# Side chains at a minibinder interface with a sterol carrier protein

The target is a sterol carrier protein from Halapricum.

Target sequence: MAITLPAEAGDWIDELGRRLNDSEAFAAAAEGWGVEFDGDFVFEIQPDDSYDGEPITLYLALRDGECLDTDRLADPTDVAHGFALRGGYTEWKRLIRGETDVVEAVMTGTLDVEGSRMQAMRYQDALLELGATATDIDTDFEH

Starting binder sequence: SNELRSPEEREAFRKAAVEEFFRIADSKPQIPTDESFGYLAELRGLIKRGNALKALALLLRFAAL

A model of the two together, with the target as the first chain:
């Protein structure tokens, strides 16, 4: 059953967290993540030429190969997070469709990254598994 | 040789090369992150193309900074 973005973004991030917890590849690649630092993510989907609604904020709590929580937030300051990734709706759509390499997007600044990019790049295999897992979600894009 | 033949060999080399990249980067905190990422981007590209010798040469150049 497809999940619709942006309308069902809360369901979408919950499905991502569930799939990450079922992924042995992610668990292996993300071993150590967030153990000695805040490894929690905020993802912000910003308006662009294709989407003129309000920004959408998604929360993904990751630690040592596990997803501990997911949520859709009204305000990114509602939770502590070590990382925030921000980009337009179109860029997120391309990332979720697997058309864009998430590691390259983080490394080059195609996504705006709050937090240590160097730390994120140490775990580039985990980023790749995260992106692959997101791509596997059956997603309908409203825009 | 400058080629990686199997997916398993390519993956093992990639992991080792990326680990070495970060070992070098940790020893050189004076290098700006964007400059280090230029080397990482080139390294990733060389590995995707299976060019192990150029990837090793790149790591040596990075280590010499």
């Amino acid at each position: 059953m497809a999940i619709t973005l942006p309308a069902e973004a809360g369901d979408w991030i919950d499905e991502l967290g569930r799939r990450l917890n079922d992924s042995e590849a992610f668990a292996a690649a993300a071993e150590g993540w967030g153990v000695e630092f805040d490894g929690d993510f905020v993802f912000e989907i910003q308006p662009d030429d294709s989407y003129d609604g309000e920004p959408i904020t998604l929360y993904l709590a990751l630690r040592d190969g596990e997803c501990l929580d997911t949520d859709r937030l009204a305000d990114p300051t509602d939770v502590a997070h070590g990382f925030a990734l921000r980009g337009g709706y179109t860029e997120w759509k391309r990332l979720i469709r697997g058309e864009t390499d998430v590691v390259e997007a983080v490394m080059t600044g195609t996504l705006d990254v709050e937090g240590s990019r160097m730390q994120a790049m140490r775990y580039q295999d985990a980023l790749l598994e995260l992106g692959a897992t997101a791509t596997d979600i059956d997603t309908d894009f409203e825009h | 040789s400058n080629e990686l033949r199997s997916p398993e060999e390519r993956e093992a080399f990639r992991k080792a090369a990326v680990e070495e990249f970060f070992r070098i980067a940790d020893s050189k905190p004076q290098i700006p992150t964007d400059e280090s990422f230029g080397y990482l981007a080139e390294l990733r590209g060389l590995i995707k193309r299976g060019n192990a010798l150029k990837a090793l040469a790149l790591l040596l150049r990075f280590a010499a900074l």

Every structure and every effect on binding described here is predicted by computation, not measured.

## Helix 2 and the target's methionines

What does T33E, in the binder's second helix, do to predicted affinity?

It is expected to enhance it. Threonine rests against target M118, and glutamate keeps that contact while adding a hydrogen bond to S116 in a target loop, plausibly thanks to its longer reach. Nearby contacts shift too: binder F21 and S36 now meet M118, while binder F37 leaves target M121. This variant becomes the reference, the best design so far, on which new swaps are made and judged.

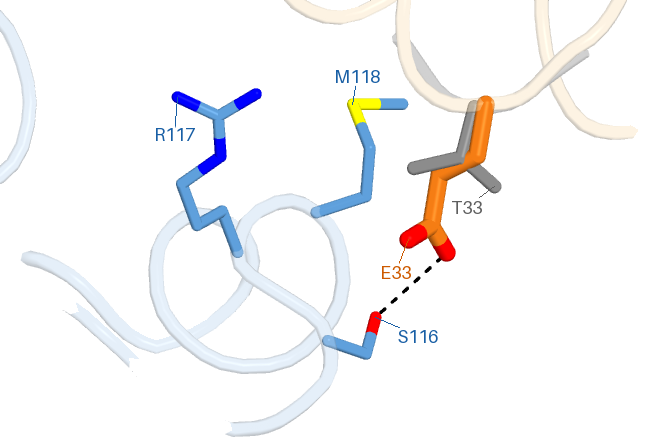
T33E beside target S116, R117 and M118, with the old binder laid onto the new pose (old side chain gray, new one orange, target residues blue). Each close-up shows one of several predicted models, with close polar atoms joined by dashes; the discussion ignores those that don't recur across predictions.

How does the binder fare with L40Q/L60R?

The pair is expected to reduce affinity sharply. Binder L40 lies against target M107 and M121, whereas L60, in helix 3, has no lasting contact with the target. The variant cannot be placed reliably, so its contacts are unknown. A polar glutamine probably suits two methionines poorly, but the arginine could also disturb the binder's fold.

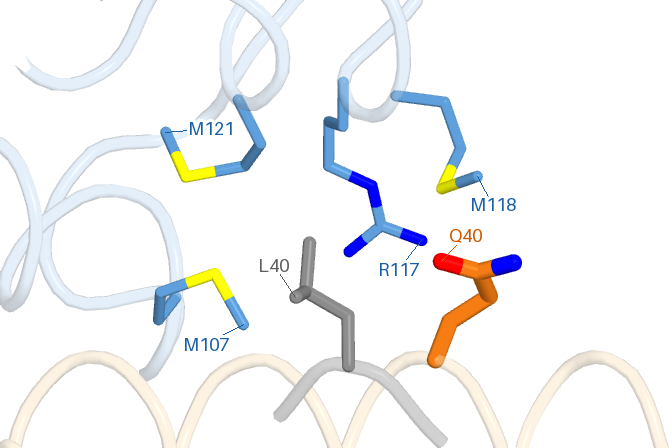
L40Q, overlaid on the reference pose, with target M107, R117, M118 and M121.

What follows from F37D, in the middle of helix 2?

A large reduction in affinity is expected. The binder's phenylalanine nestles among target M107, R117 and M118, and with aspartate no dependable binding arrangement emerges. The likely reason is that a short, charged group cannot cover this largely nonpolar surface and is costly to strip of water.

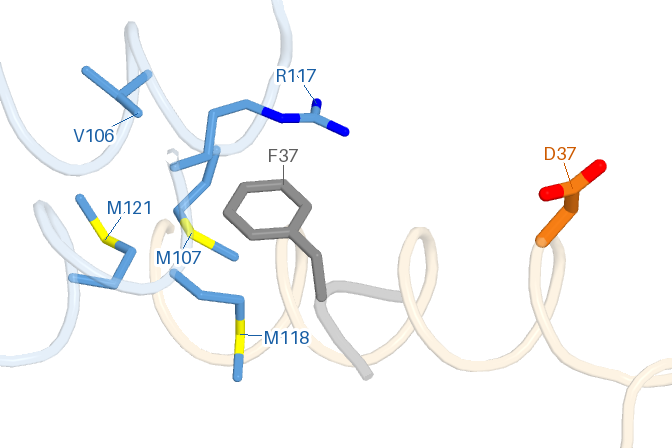
F37D, overlaid on the reference pose, with target V106, M107, R117, M118 and M121.

What about F21Y/F37N, which introduces no charge?

This too is expected to reduce affinity greatly. Both binder phenylalanines touch target M118 in the reference, and the variant's position on the target is uncertain. Losing the ring at 37 could be enough, given the aspartate result, but the effect of the new hydroxyl at 21 cannot be separated out.

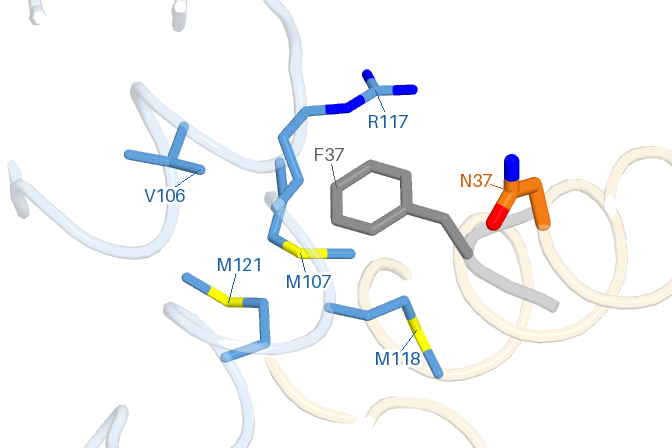
F37N, superimposed on the reference pose, near target V106, M107, R117, M118 and M121.

How does F21V/R44S compare with the reference?

Its expected affinity is much reduced, and no trustworthy complex is modelled. Binder F21 had leaned on target M118, while R44 had formed a salt bridge with target E104, touched M107 and hydrogen-bonded to Q124. Both replacements are shorter and presumably struggle to reach those partners, so either may be responsible.

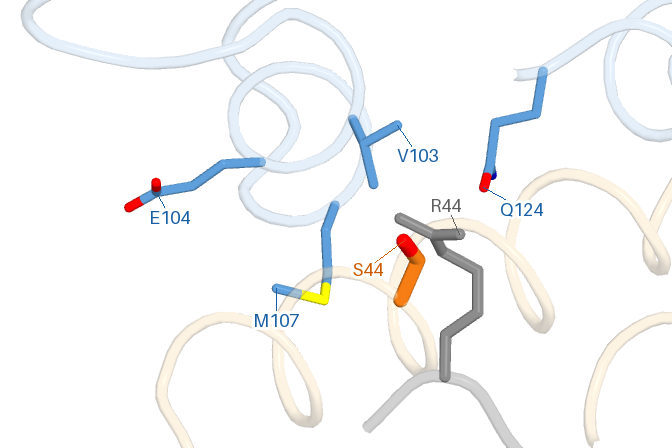
R44S with target V103, E104, M107 and Q124.

Does S36V change the prediction?

Yes, it is expected to reduce affinity. Valine touches target M118 just as serine does, but the surroundings rearrange. Hydrogen bonds from binder E33 to target S116 and from binder R14 to target Q124 disappear, as does binder F21's contact with M118. Gains elsewhere, including salt bridges to target D101, apparently fail to compensate. The branched side chain may nudge the helix out of position.

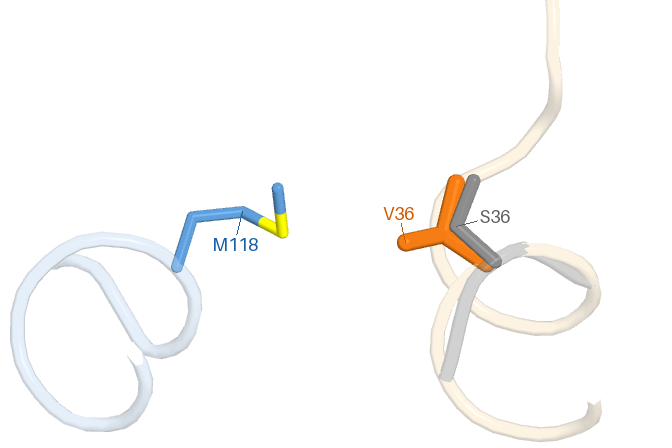
S36V next to target M118, with the old binder laid onto the new pose.

What happens with two new tyrosines, D26Y/F37Y?

Affinity is expected to fall steeply, and the variant has no well-defined placement. Replacing binder D26 removes the charge that pairs with target R122, while tyrosine at 37 keeps the ring but adds a hydroxyl where target methionines lay. Either could be costly, so tyrosine at 37 cannot be judged alone.

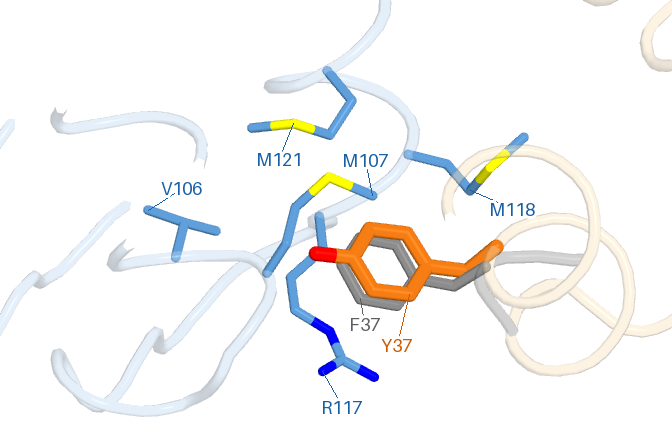
F37Y among target V106, M107, R117, M118 and M121.

## The acidic rim and the neighbouring nonpolar patch

What is the effect of S36K/R44Y, both in helix 2?

Together they are expected to enhance affinity, and this variant becomes the reference. Binder K36 still touches target M118. Y44 gives up arginine's salt bridge to target E104, but spreads over V103, E104, M107 and Q124 and hydrogen-bonds to D101. Binder E33 loses its hydrogen bond to target S116. The ring's broad coverage is an appealing explanation, though neither swap is tested alone.

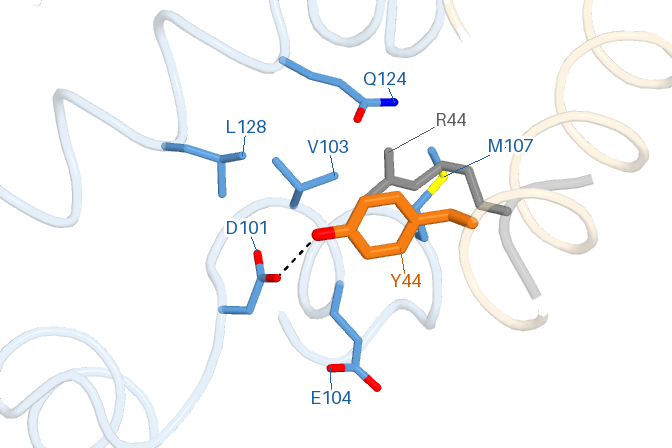
R44Y with target D101, V103, E104, M107, Q124 and L128.

How does the nonpolar swap F37V perform?

It is expected to reduce affinity. Valine keeps the contacts with target R117 and M118 but no longer reaches M107. Being hydrophobic therefore seems insufficient at binder position 37, where the side chain apparently also needs the size and shape to span the patch.

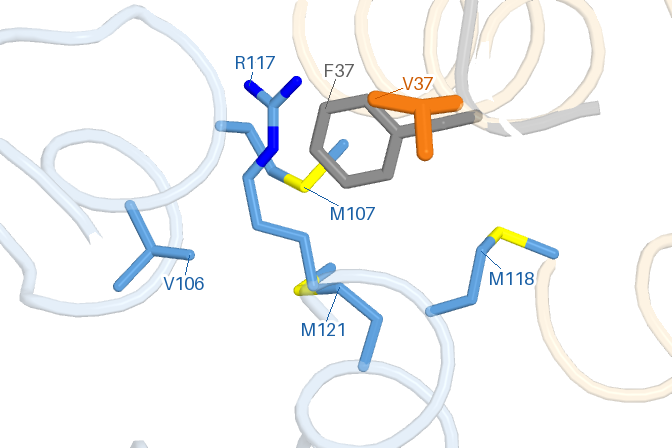
F37V facing target V106, M107, R117, M118 and M121.

What comes of replacing two positive residues, R14I/K48E?

The expected result is greatly reduced affinity. Binder R14 had a salt bridge to target D125 and a hydrogen bond to Q124, whereas isoleucine only grazes Q124. Binder K48 had paired with target D101 and E104, whereas glutamate finds no steady partner and may be repelled by those acids. Binder Y44's hydrogen bond to D101 also goes. How the loss divides between the swaps is unknown.

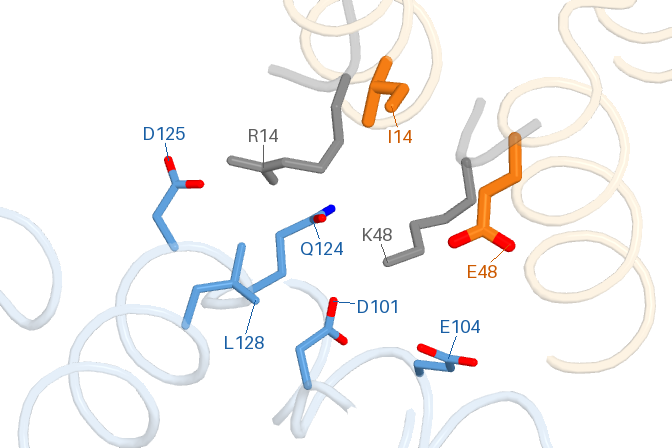
R14I/K48E with target D101, E104, Q124, D125 and L128.

Where does F37L/Y44K leave the binder?

These swaps are expected to reduce affinity substantially. Leucine meets target R117, M118 and M121 but misses M107. Lysine hydrogen-bonds to target Q124 without any of tyrosine's packing, so neither position now covers M107. Helix 1 suffers as well, with binder R14, V18 and F21 each losing a contact, which suggests that removing both rings loosens the wider interface.

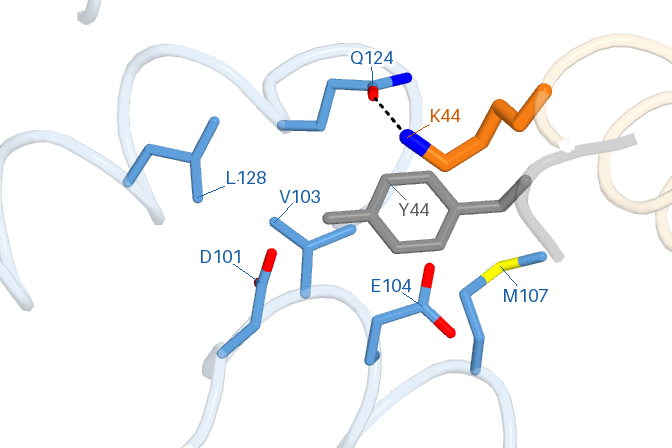
Y44K beside target D101, V103, E104, M107, Q124 and L128.

## Helix 1 and the target from R122 to D125

Binder E11 sits near target D125, so what does E11I do?

It is expected to reduce affinity. The swap separates two like charges, which would ordinarily help, and isoleucine makes no lasting contact with the target. The contacts do not explain this result.

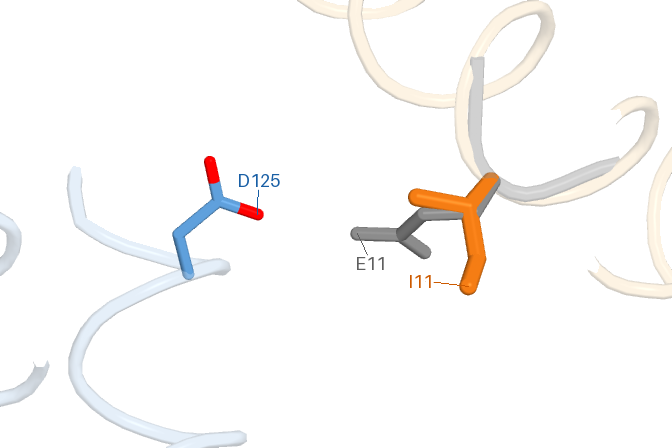
E11I near target D125.

How do the polar swaps K15T/D26Q turn out?

Reduced affinity is expected. Binder K15 lies along target D125, which the shorter threonine hardly reaches. Binder D26 forms a salt bridge with target R122, while neutral glutamine has no consistent partner. The lost charge pair is a plausible cause, though the change at 15 may contribute.

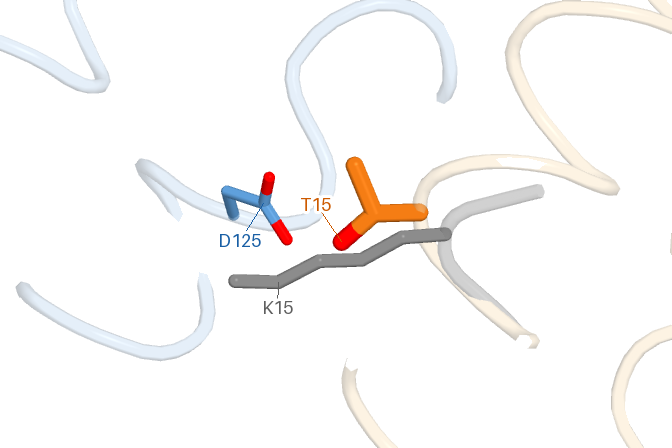
K15T alongside target D125.

What does an aromatic ring bring in R14Y?

This swap is expected to enhance affinity, and it is carried into the reference. Tyrosine forfeits the salt bridge to target D125 but keeps the hydrogen bond to Q124 and also lies against that residue. Binder F37 gains target V106, while binder V18 leaves Q124 and Y44 loses its bond to target D101. Since isoleucine scarcely reached Q124, engaging this glutamine may matter more at position 14 than carrying a charge.

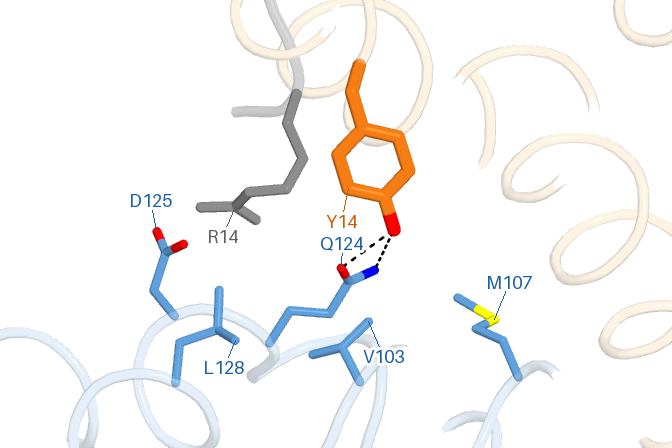
R14Y with target V103, M107, Q124, D125 and L128.

## Positions around binder F37

What is predicted for K36A/A41V?

Affinity is expected to stay about the same, so the reference is kept. Alanine at binder position 36 still touches target M118. Valine at 41 turns a glancing contact with target M107 into a firmer one, while binder Y44 loses target V103. The swaps may each matter little, or their effects may cancel.

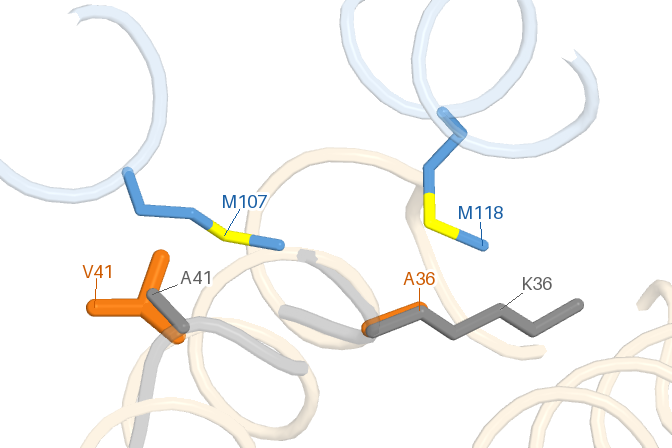
K36A/A41V with target M107 and M118.

And for L4F/K36S?

The pair is expected to enhance affinity, making this variant the reference. Binder position 4 lies in a loop and has no steady target contact as either leucine or phenylalanine. Position 36 returns to serine and touches target M118 as lysine did. These contacts offer no clear explanation, and neither swap can take sole credit.

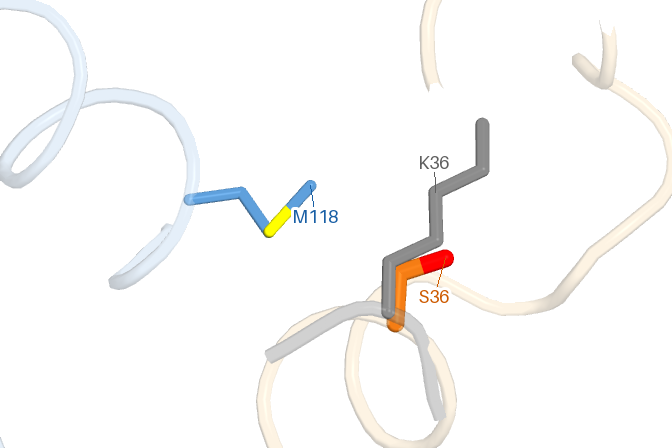
K36S beside target M118.

What if the ring moves one helical turn, as in F37Q/A41F?

That is expected to reduce affinity markedly. Glutamine at 37 retains target R117 and M118 but loses V106 and M107. The new F41 reaches M107 and R117, yet binder D34 loses its salt bridge to R117 and binder L40 parts from M107. A ring at 41 apparently cannot stand in for one at 37, and it may crowd its neighbours.

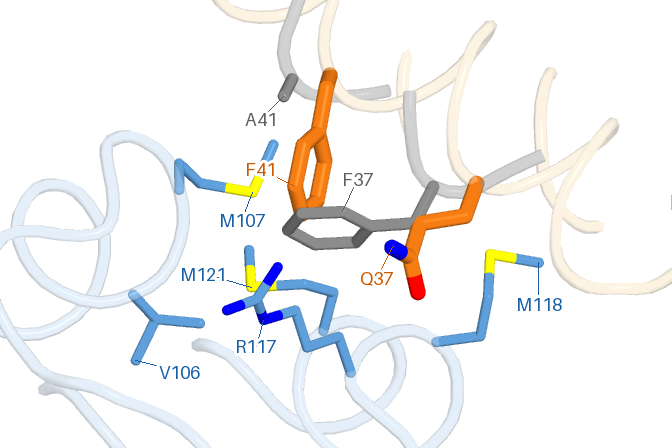
F37Q/A41F among target V106, M107, R117, M118 and M121.

## The interface as a whole

The best design in the series is the L4F/K36S variant. It differs from the start by L4F/R14Y/T33E/R44Y, a combination expected to enhance affinity greatly, and its interface is modelled with confidence.

Its sequence: SNEFRSPEEREAFYKAAVEEFFRIADSKPQIPEDESFGYLAELYGLIKRGNALKALALLLRFAAL

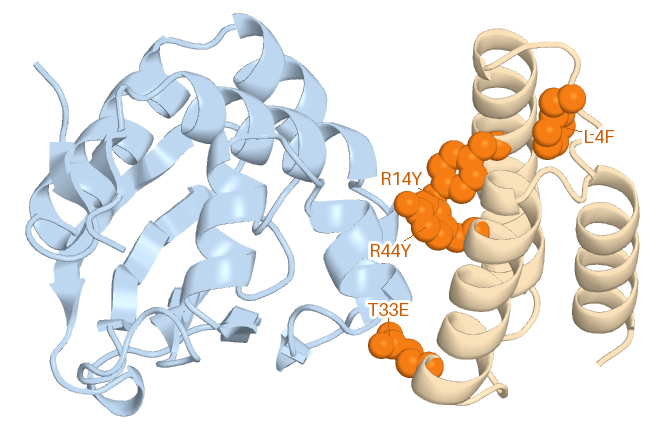
The whole final complex, with the target pale blue, the binder pale orange and side chains that differ from the start as orange spheres.

The predictions favor a binder that covers target M107, M118 and M121 with nonpolar side chains. Phenylalanine at binder position 37 has the strongest support, since every variant replacing it fares worse. Binder F21, F22 and L40 complete this cover, with small residues at 36 and 41 fitting alongside.

Around that centre, they favor tyrosine at 14 against target Q124, glutamate at 33 within reach of target S116 and, on the evidence of paired swaps, tyrosine at 44 across target V103, E104 and M107. Complementary charges line the edges: binder D26 with target R122, binder D34 with target R117 and binder K48 with target E104.

The predictions argue against small or polar residues at 37, valine at 36 and isoleucine at 11. Less certainly, because those swaps came in pairs, they also discourage a polar residue at 40, an acid at 48 and losing the negative charge at 26.